Engineer: The target is ribonuclease VapC from Acidimicrobiia.

Target sequence: MSLVLDASAAVELVLGRPGLARLLLGEELHVPAHFDVEVVAALRGVQIRGEASAEDVERARNAFRQVVVVRHWATLLVGRAWDLRDAITIQDGAYVALAEGLGCALVTTDVRLERSASGLVPIVTPDS

Starting binder: SKYDYPPGPPSEQAQARRDLEAAEAGFARYRREHPGAPDDERAVQYHQLQVNLARLEVPAVER

The two are predicted to dock like this:
């Protein structure tokens, strides 16, 4: 089966959030093409804000290279992301569009995205 | 720190080790049954993902 993985969940996964890897076991993971840049930028932010040590961030960056995903081109997603633009950023709208197109749930730990997308696609969080 | 997670209970740690063993066995079986499969084949990537996810489930001291 398939899940769409957003950058927030990927960051917490590679930083070792308990139970998150278990939620994803047995699944094929799907992402829009900008996912990689978002995750790396988020990990940079984690280090800058002192939310994890440089050593932990480096370990997370190494783990991230091992998270195998199916990548989707933005051209398939941006039309729907545009339609959602009043409620959701274009970047986040691409994740929602992908989950809609695949008929699958979106995995996120971002409360804003969870709220804005919950009426459109099924949401999976480690807290649920 | 924000991301300094406590270790899970012993039963979850034992399950994580079993998950890793099962994922490794599944991938080894797939490779035996499909010895010519390229690394970028979707099924190979799926099995690699399962191993890598299961490894992340195991407590940090063991990875």
């Amino acid at each position: 089966m398939s899940l769409v993985l957003d950058a927030s969940a990927a960051v917490e996964l590679v930083l070792g959030r308990p139970g998150l890897a278990r939620l994803l076991l047995g699944e094929e993971l799907h992402v829009p093409a900008h996912f990689d840049v978002e995750v790396v930028a988020a990990l940079r932010g984690v280090q800058i804000r002192g939310e994890a040590s440089a050593e932990d961030v480096e370990r997370a960056r190494n783990a991230f290279r091992q998270v195998v995903v199916v990548r989707h081109w933005a051209t398939l997603l941006v039309g729907r992301a545009w339609d959602l633009r009043d409620a959701i950023t274009i970047q986040d709208g691409a994740y929602v569009a992908l989950a809609e197109g695949l008929g699958c749930a979106l995995v996120t730990t971002d409360v804003r995205l969870e709220r804005s997308a919950s009426g459109l696609v099924p949401i999976v969080t480690p807290d649920s | 720190s924000k991301y300094d997670y406590p270790p899970g209970p012993p039963s979850e740690q034992a399950q994580a080790r079993r998950d890793l063993e099962a994922a490794e066995a599944g991938f080894a079986r797939y490779r035996r049954e499909h010895p010519g499969a390229p690394d970028d084949e979707r099924a190979v990537q799926y099995h690699q993902l399962q191993v890598n996810l299961a490894r992340l489930e195991v407590p940090a001291v063991e990875r």

Analyst: Every structure and every verdict on binding here comes from computation, not experiment.

Engineer: What does D19N do in the binder's first helix?

Analyst: It is predicted to be very harmful. D19 rests against target L25, and with asparagine the binder has no reliable placement. The replacement keeps the size and removes the charge, but that contact doesn't explain such a loss. The start remains the running best.

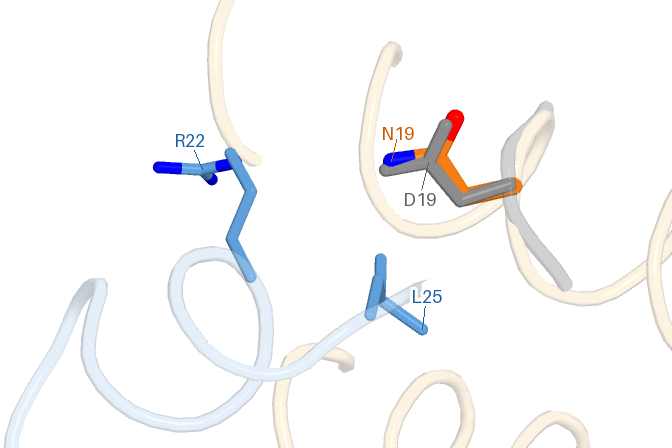
D19N near target R22 and L25, with the old side chain gray, the new one orange and target residues blue. Each close-up shows one of several predicted models, with close polar atoms joined by dashes; a bond that most other predictions lack is treated as absent in the text.

Engineer: And L49F, in the second helix?

Analyst: The modelled interface deteriorates sharply. Phenylalanine meets the same target residues as leucine, L29, V67 and V68, but binder Q45 loses target V68 and binder Y46 loses target E27 and E28. The bulkier ring may push its neighbours away.

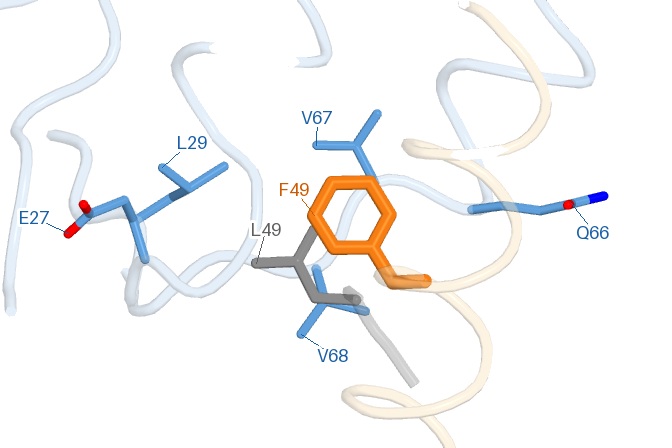
L49F with target L29, V67 and V68.

Engineer: How does Y46M fare?

Analyst: It is far inferior by the score. Binder Y46 lies along target G26, E27 and E28 and hydrogen-bonds to the G26 backbone. Flexible methionine has neither the flat ring nor the hydroxyl, and the docking becomes uncertain.

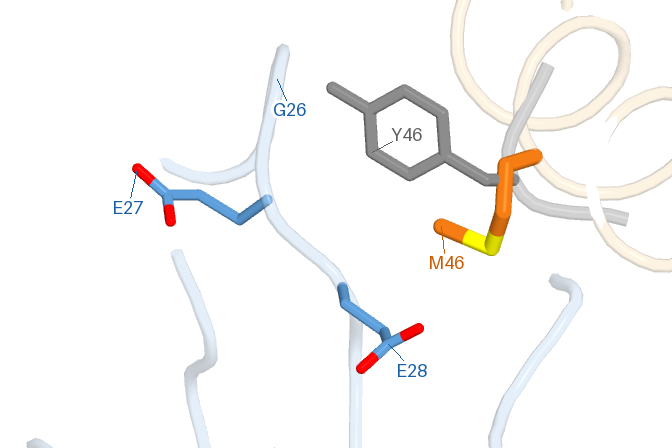
Y46M with target G26, E27 and E28.

Engineer: What about Q45R/Y46F?

Analyst: It is expected to hurt badly. R45 keeps glutamine's contact with target V68 and adds a hydrogen bond to the V69 backbone, but approaches the target's positive R71. F46 keeps the ring contacts without the bond to target G26, and binder L49 loses target V67. Neither replacement can be blamed alone.

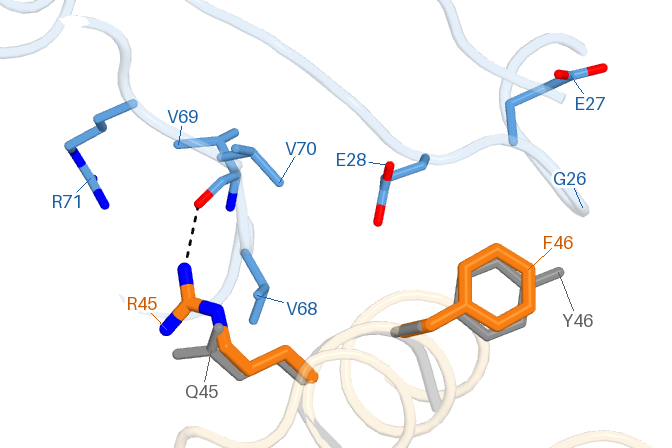
Q45R/Y46F with target G26 to E28 and V68 to R71.

Engineer: What comes of Y46K/L53S?

Analyst: The mutant is predicted to be very harmful, with no dependable binding arrangement. Lysine removes the ring at 46, while small, polar serine replaces a leucine nestled against target L13, L24 and L25. Either loss could matter.

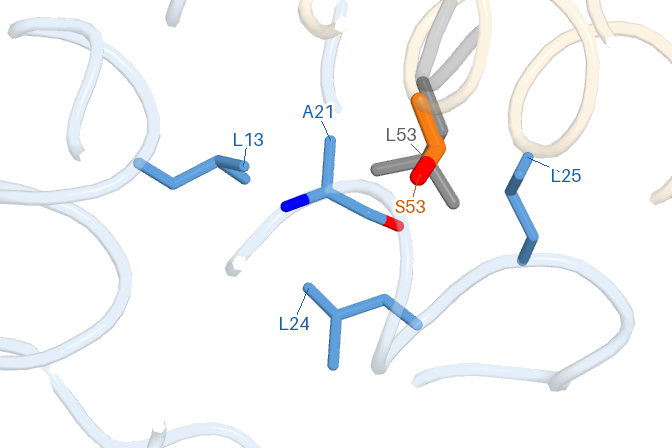
L53S laid onto the earlier design's pose, with target L13, A21, L24 and L25.

Engineer: And E57Y, further along the second helix?

Analyst: It is plainly inferior by the score. Tyrosine keeps glutamate's contacts with target A21 and R22 and adds L25, while binder A60 reaches target G16. But the salt bridge to R22 disappears, and the extra packing apparently cannot compensate.

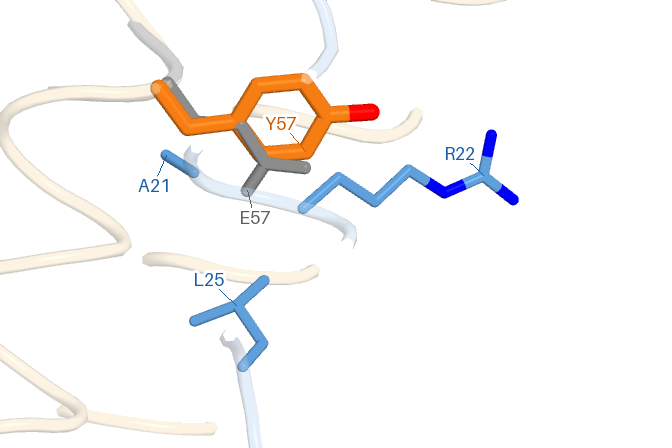
E57Y with target A21, R22 and L25.

Engineer: What does Y46N give?

Analyst: The modelled interface deteriorates severely, leaving the binder's position unresolved. Asparagine can form hydrogen bonds, but is probably too short to cover target G26 to E28 as tyrosine does.

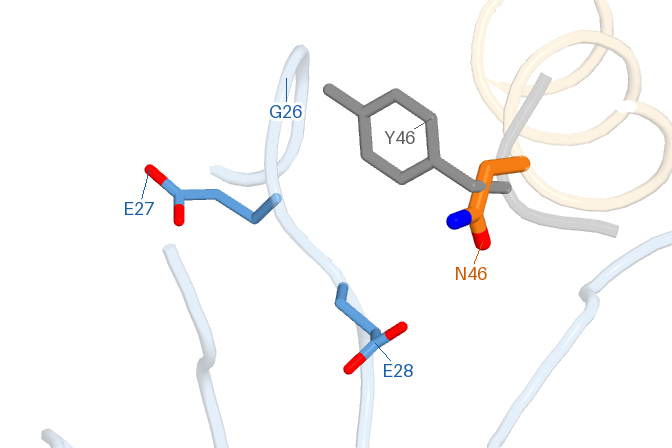
Y46N with target G26, E27 and E28.

Engineer: And D19S/Y46Q?

Analyst: It is expected to hurt. S19 loses target L25. Q46 touches target E28 and bonds to the E27 backbone instead of G26, while binder Q50 loses its own bond to E27. The complex does persist, so neither aspartate at 19 nor a ring at 46 is strictly required for docking.

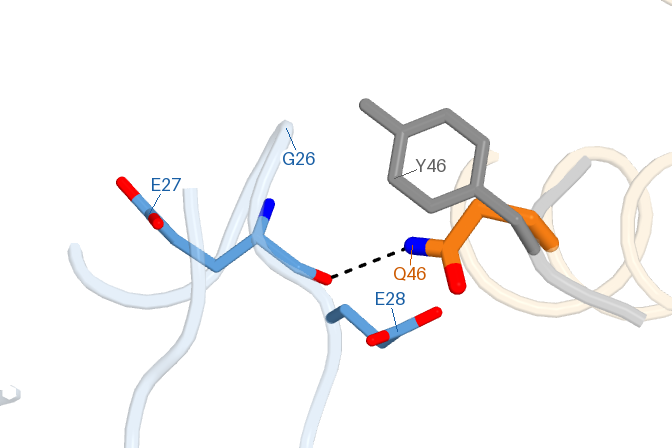
Y46Q with target G26, E27 and E28.

Engineer: How does Y5Q/D19P turn out?

Analyst: It is far inferior by the score, and no convincing complex emerges. Y5, in the binder's opening loop, spreads across target L15, G16, R17 and P18, a surface glutamine may cover poorly. Proline could also distort the first helix, so the cause is ambiguous.

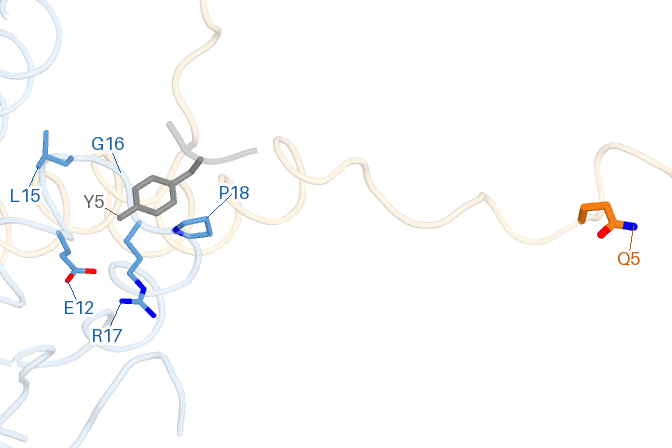
Y5Q laid onto the earlier design's pose, with target E12 and L15 to P18.

Engineer: What about K2I/R55L?

Analyst: It is predicted to be very harmful, leaving the docking in doubt. Binder K2 touches target E51, while R55 has no lasting target contact. Both replacements remove positive charge, possibly weakening attraction to the target's acidic residues, but the contacts explain little.

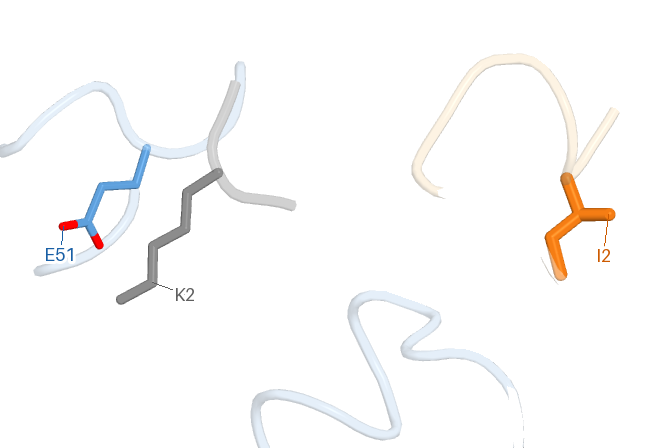
K2I laid onto the earlier design's pose, with target E51.

Engineer: What happens with E24Q/L49N?

Analyst: The modelled interface improves, and this becomes the running best. N49 gives up leucine's contacts with target L29 and V67, but stays against V68 and hydrogen-bonds to its backbone. Binder L53 shifts from target L13 and L25 toward L29. An amide plausibly suits this exposed strand backbone, though E24Q, away from the interface, may contribute too.

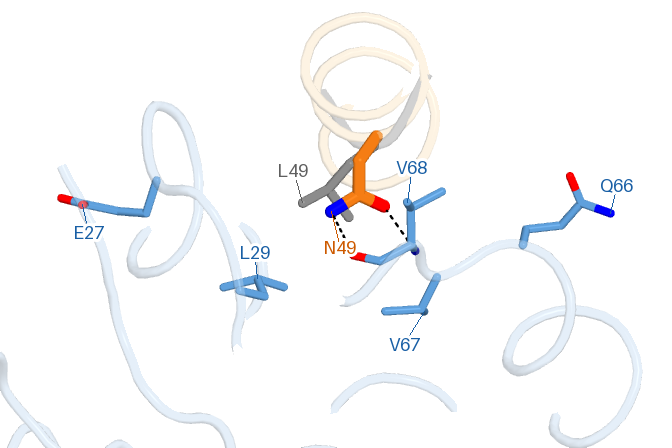
L49N with target L29, V67 and V68.

Engineer: From there, what does Y5D/Y46A do?

Analyst: It is expected to hurt greatly, with no trustworthy placement left. In the running best, binder Y5 hydrogen-bonds to target E12 and covers L15 to P18, while Y46 bonds to target G26. Both rings go, and aspartate may also repel E12.

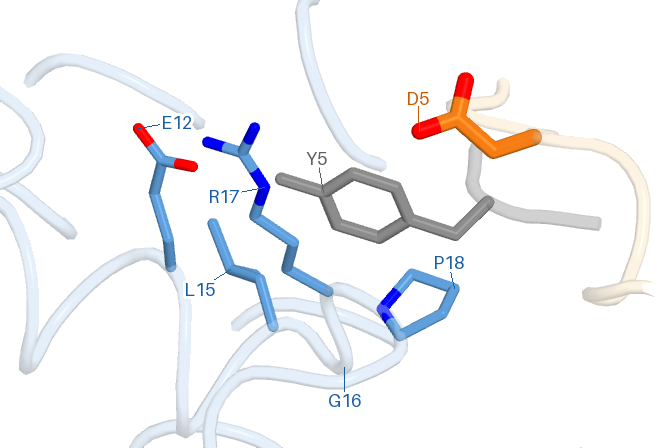
Y5D with target E12 and L15 to P18.

Engineer: And P6E, in the opening loop?

Analyst: It is predicted to be harmless, but brings no gain and isn't kept. Proline and glutamate both only graze target P18, which probably explains the tolerance.

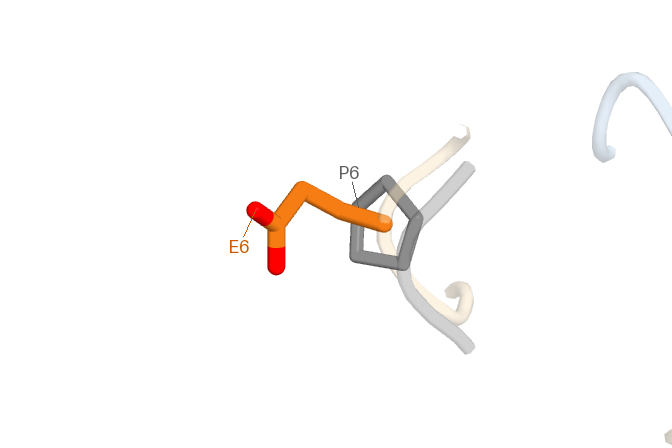
P6E, with no target residue close enough to draw.

Engineer: How does Y46W/N49Q compare?

Analyst: It is inferior by the score. Q49 preserves the bond to target V68, but W46 loses the bond to target G26 and the contact with E27. Binder Q50 also loses its bond to E27. Binder L53 returns from target L29 to L13 and L25, and binder E57 bonds to the backbone of target R22. The larger side chains may shift the helix unfavorably.

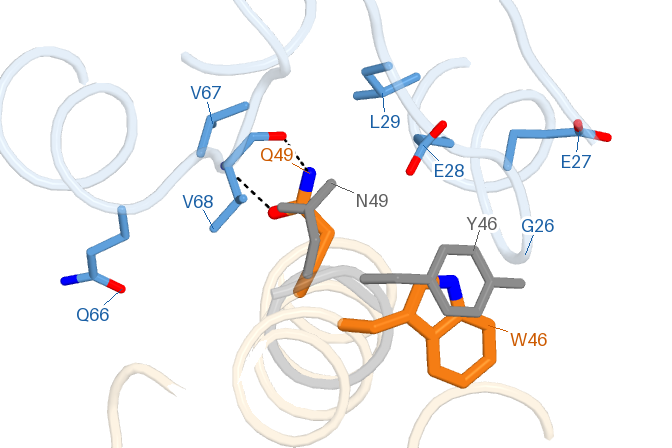
Y46W/N49Q with target G26 to L29 and Q66 to V68.

Engineer: What about S1N/P6E/A22E/Q45R?

Analyst: It is predicted to be helpful, and all four carry into the new running best. R45 again touches target V68 and adds a bond to the V69 backbone, despite nearby R71. N1 loses serine's bond to the backbone of target E51, while binder Y3 gains contact with target E12. Binder E6 still only brushes target P18, and E22 makes no stable contact. Arginine's reach is a plausible benefit, but its effect isn't isolated.

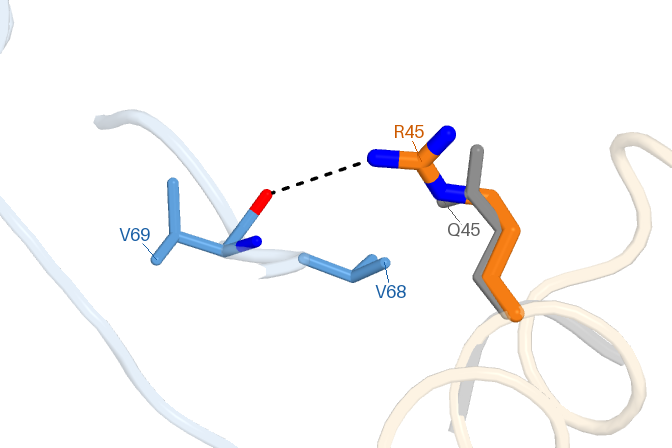
Q45R with target V68 and V69.

Engineer: And Y46F on this background?

Analyst: It is about level by the score, so tyrosine stays. Phenylalanine keeps the contacts with target G26 to E28, though the G26 bond goes, as does binder Q50's bond to target E27. Here the ring seems to matter more than the hydroxyl. The same R45 and F46 pair fared badly in the starting design, so context matters.

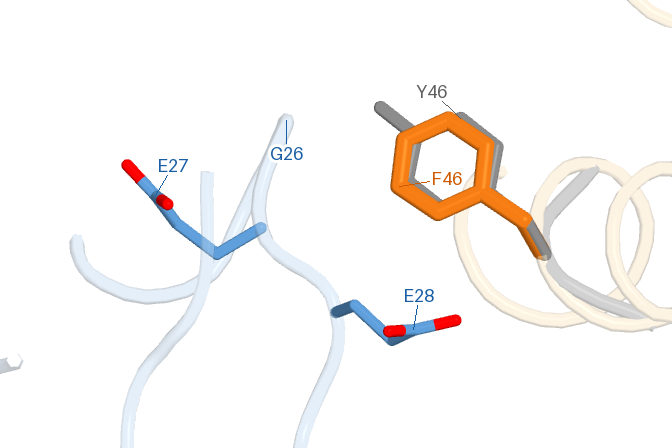
Y46F with target G26, E27 and E28.

Engineer: What does N1S/F27L/Y46K/N49L do?

Analyst: The modelled interface deteriorates drastically, and the binder finds no settled position. The mutant removes the ring at 46 and N49's bond to target V68. Binder N1 only skims the target, and F27 has no regular contact with it, though it might support the fold. The blame can't be divided.

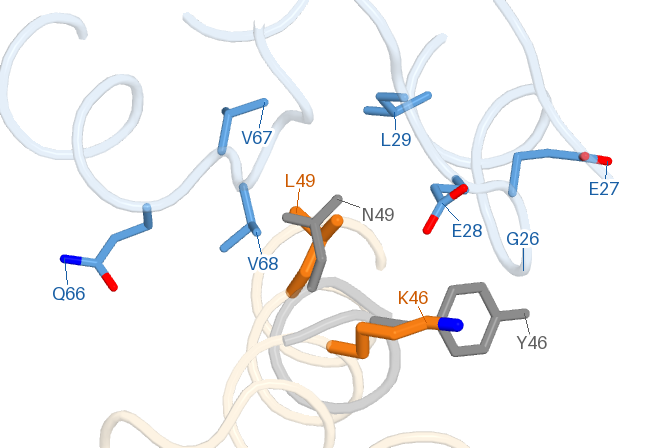
Y46K/N49L with target G26 to L29 and Q66 to V68.

Engineer: And P59Q, near the end of the second helix?

Analyst: It is expected to help greatly, and becomes the running best. Neither side chain holds a contact with the target, but binder A60 now reaches target G16 and V61 reaches target P18, while L53 loses target L29. Proline lacks the backbone NH a helix uses for hydrogen bonding, so glutamine may let this end settle against the target.

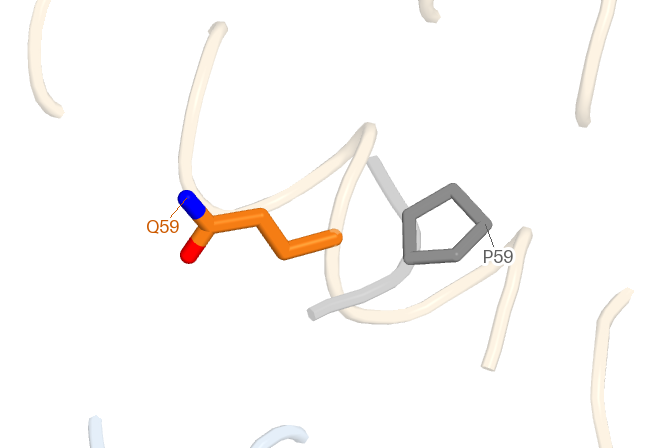
P59Q, with no target residue close enough to draw.

Engineer: What comes of P9S/S11E/E21R/H47Y?

Analyst: It is predicted to be neutral, and isn't kept. None of these binder positions, in the opening loop or either helix, engages the target consistently before or after.

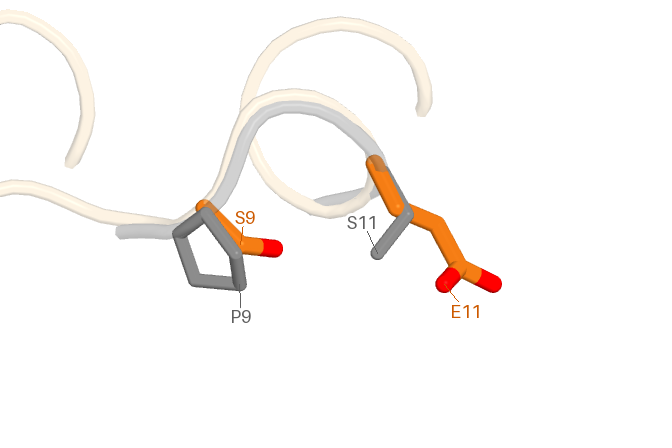
P9S/S11E, with no target residue close enough to draw.

Engineer: Which design is best overall?

Analyst: The one carrying S1N/P6E/A22E/E24Q/Q45R/L49N/P59Q. It is far superior to the start by the score, and its interface is predicted with confidence.

Final binder: NKYDYEPGPPSEQAQARRDLEEAQAGFARYRREHPGAPDDERAVRYHQNQVNLARLEVQAVER

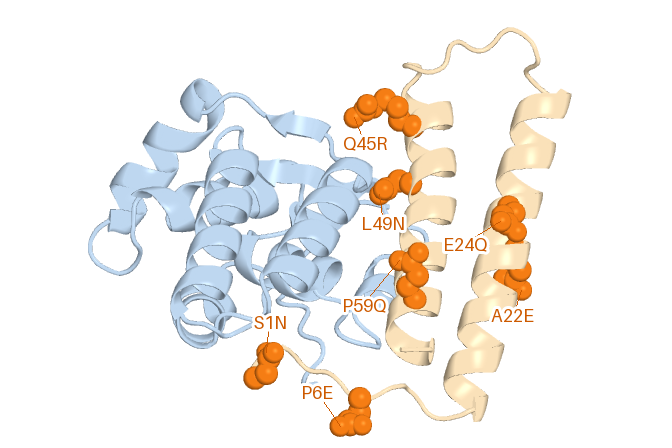
The final complex, with the target pale blue, the binder pale orange and side chains that differ from the start as orange spheres.

Engineer: What does this target want from a binder?

Analyst: The predictions favor a helix that offers polar side chains to the target's exposed backbone. Binder R45 bonds to target V69, N49 to V68, Q50 to G26 and E27, and N52 to Q66, although R45 and N49 arrived with other replacements. They favor tyrosine at 46 over target G26 to E28, with phenylalanine tolerated on a later background.

The modelled interface also pairs binder R42 with target E28 and binder E57 with target R22 in salt bridges, while leucines at 53 and 56 meet target L24 and L13. In the opening loop, Y3 lies against target E12, L15, V46 and E51, and Y5 covers L15 to P18, though neither was tested alone.

The predictions favor glutamine over proline at 59, which brings binder A60 and V61 to the target's G16 to P18 loop. They argue against non-aromatic residues at 46, phenylalanine at 49, trading the salt bridge at 57 for a ring, and replacing D19 with asparagine.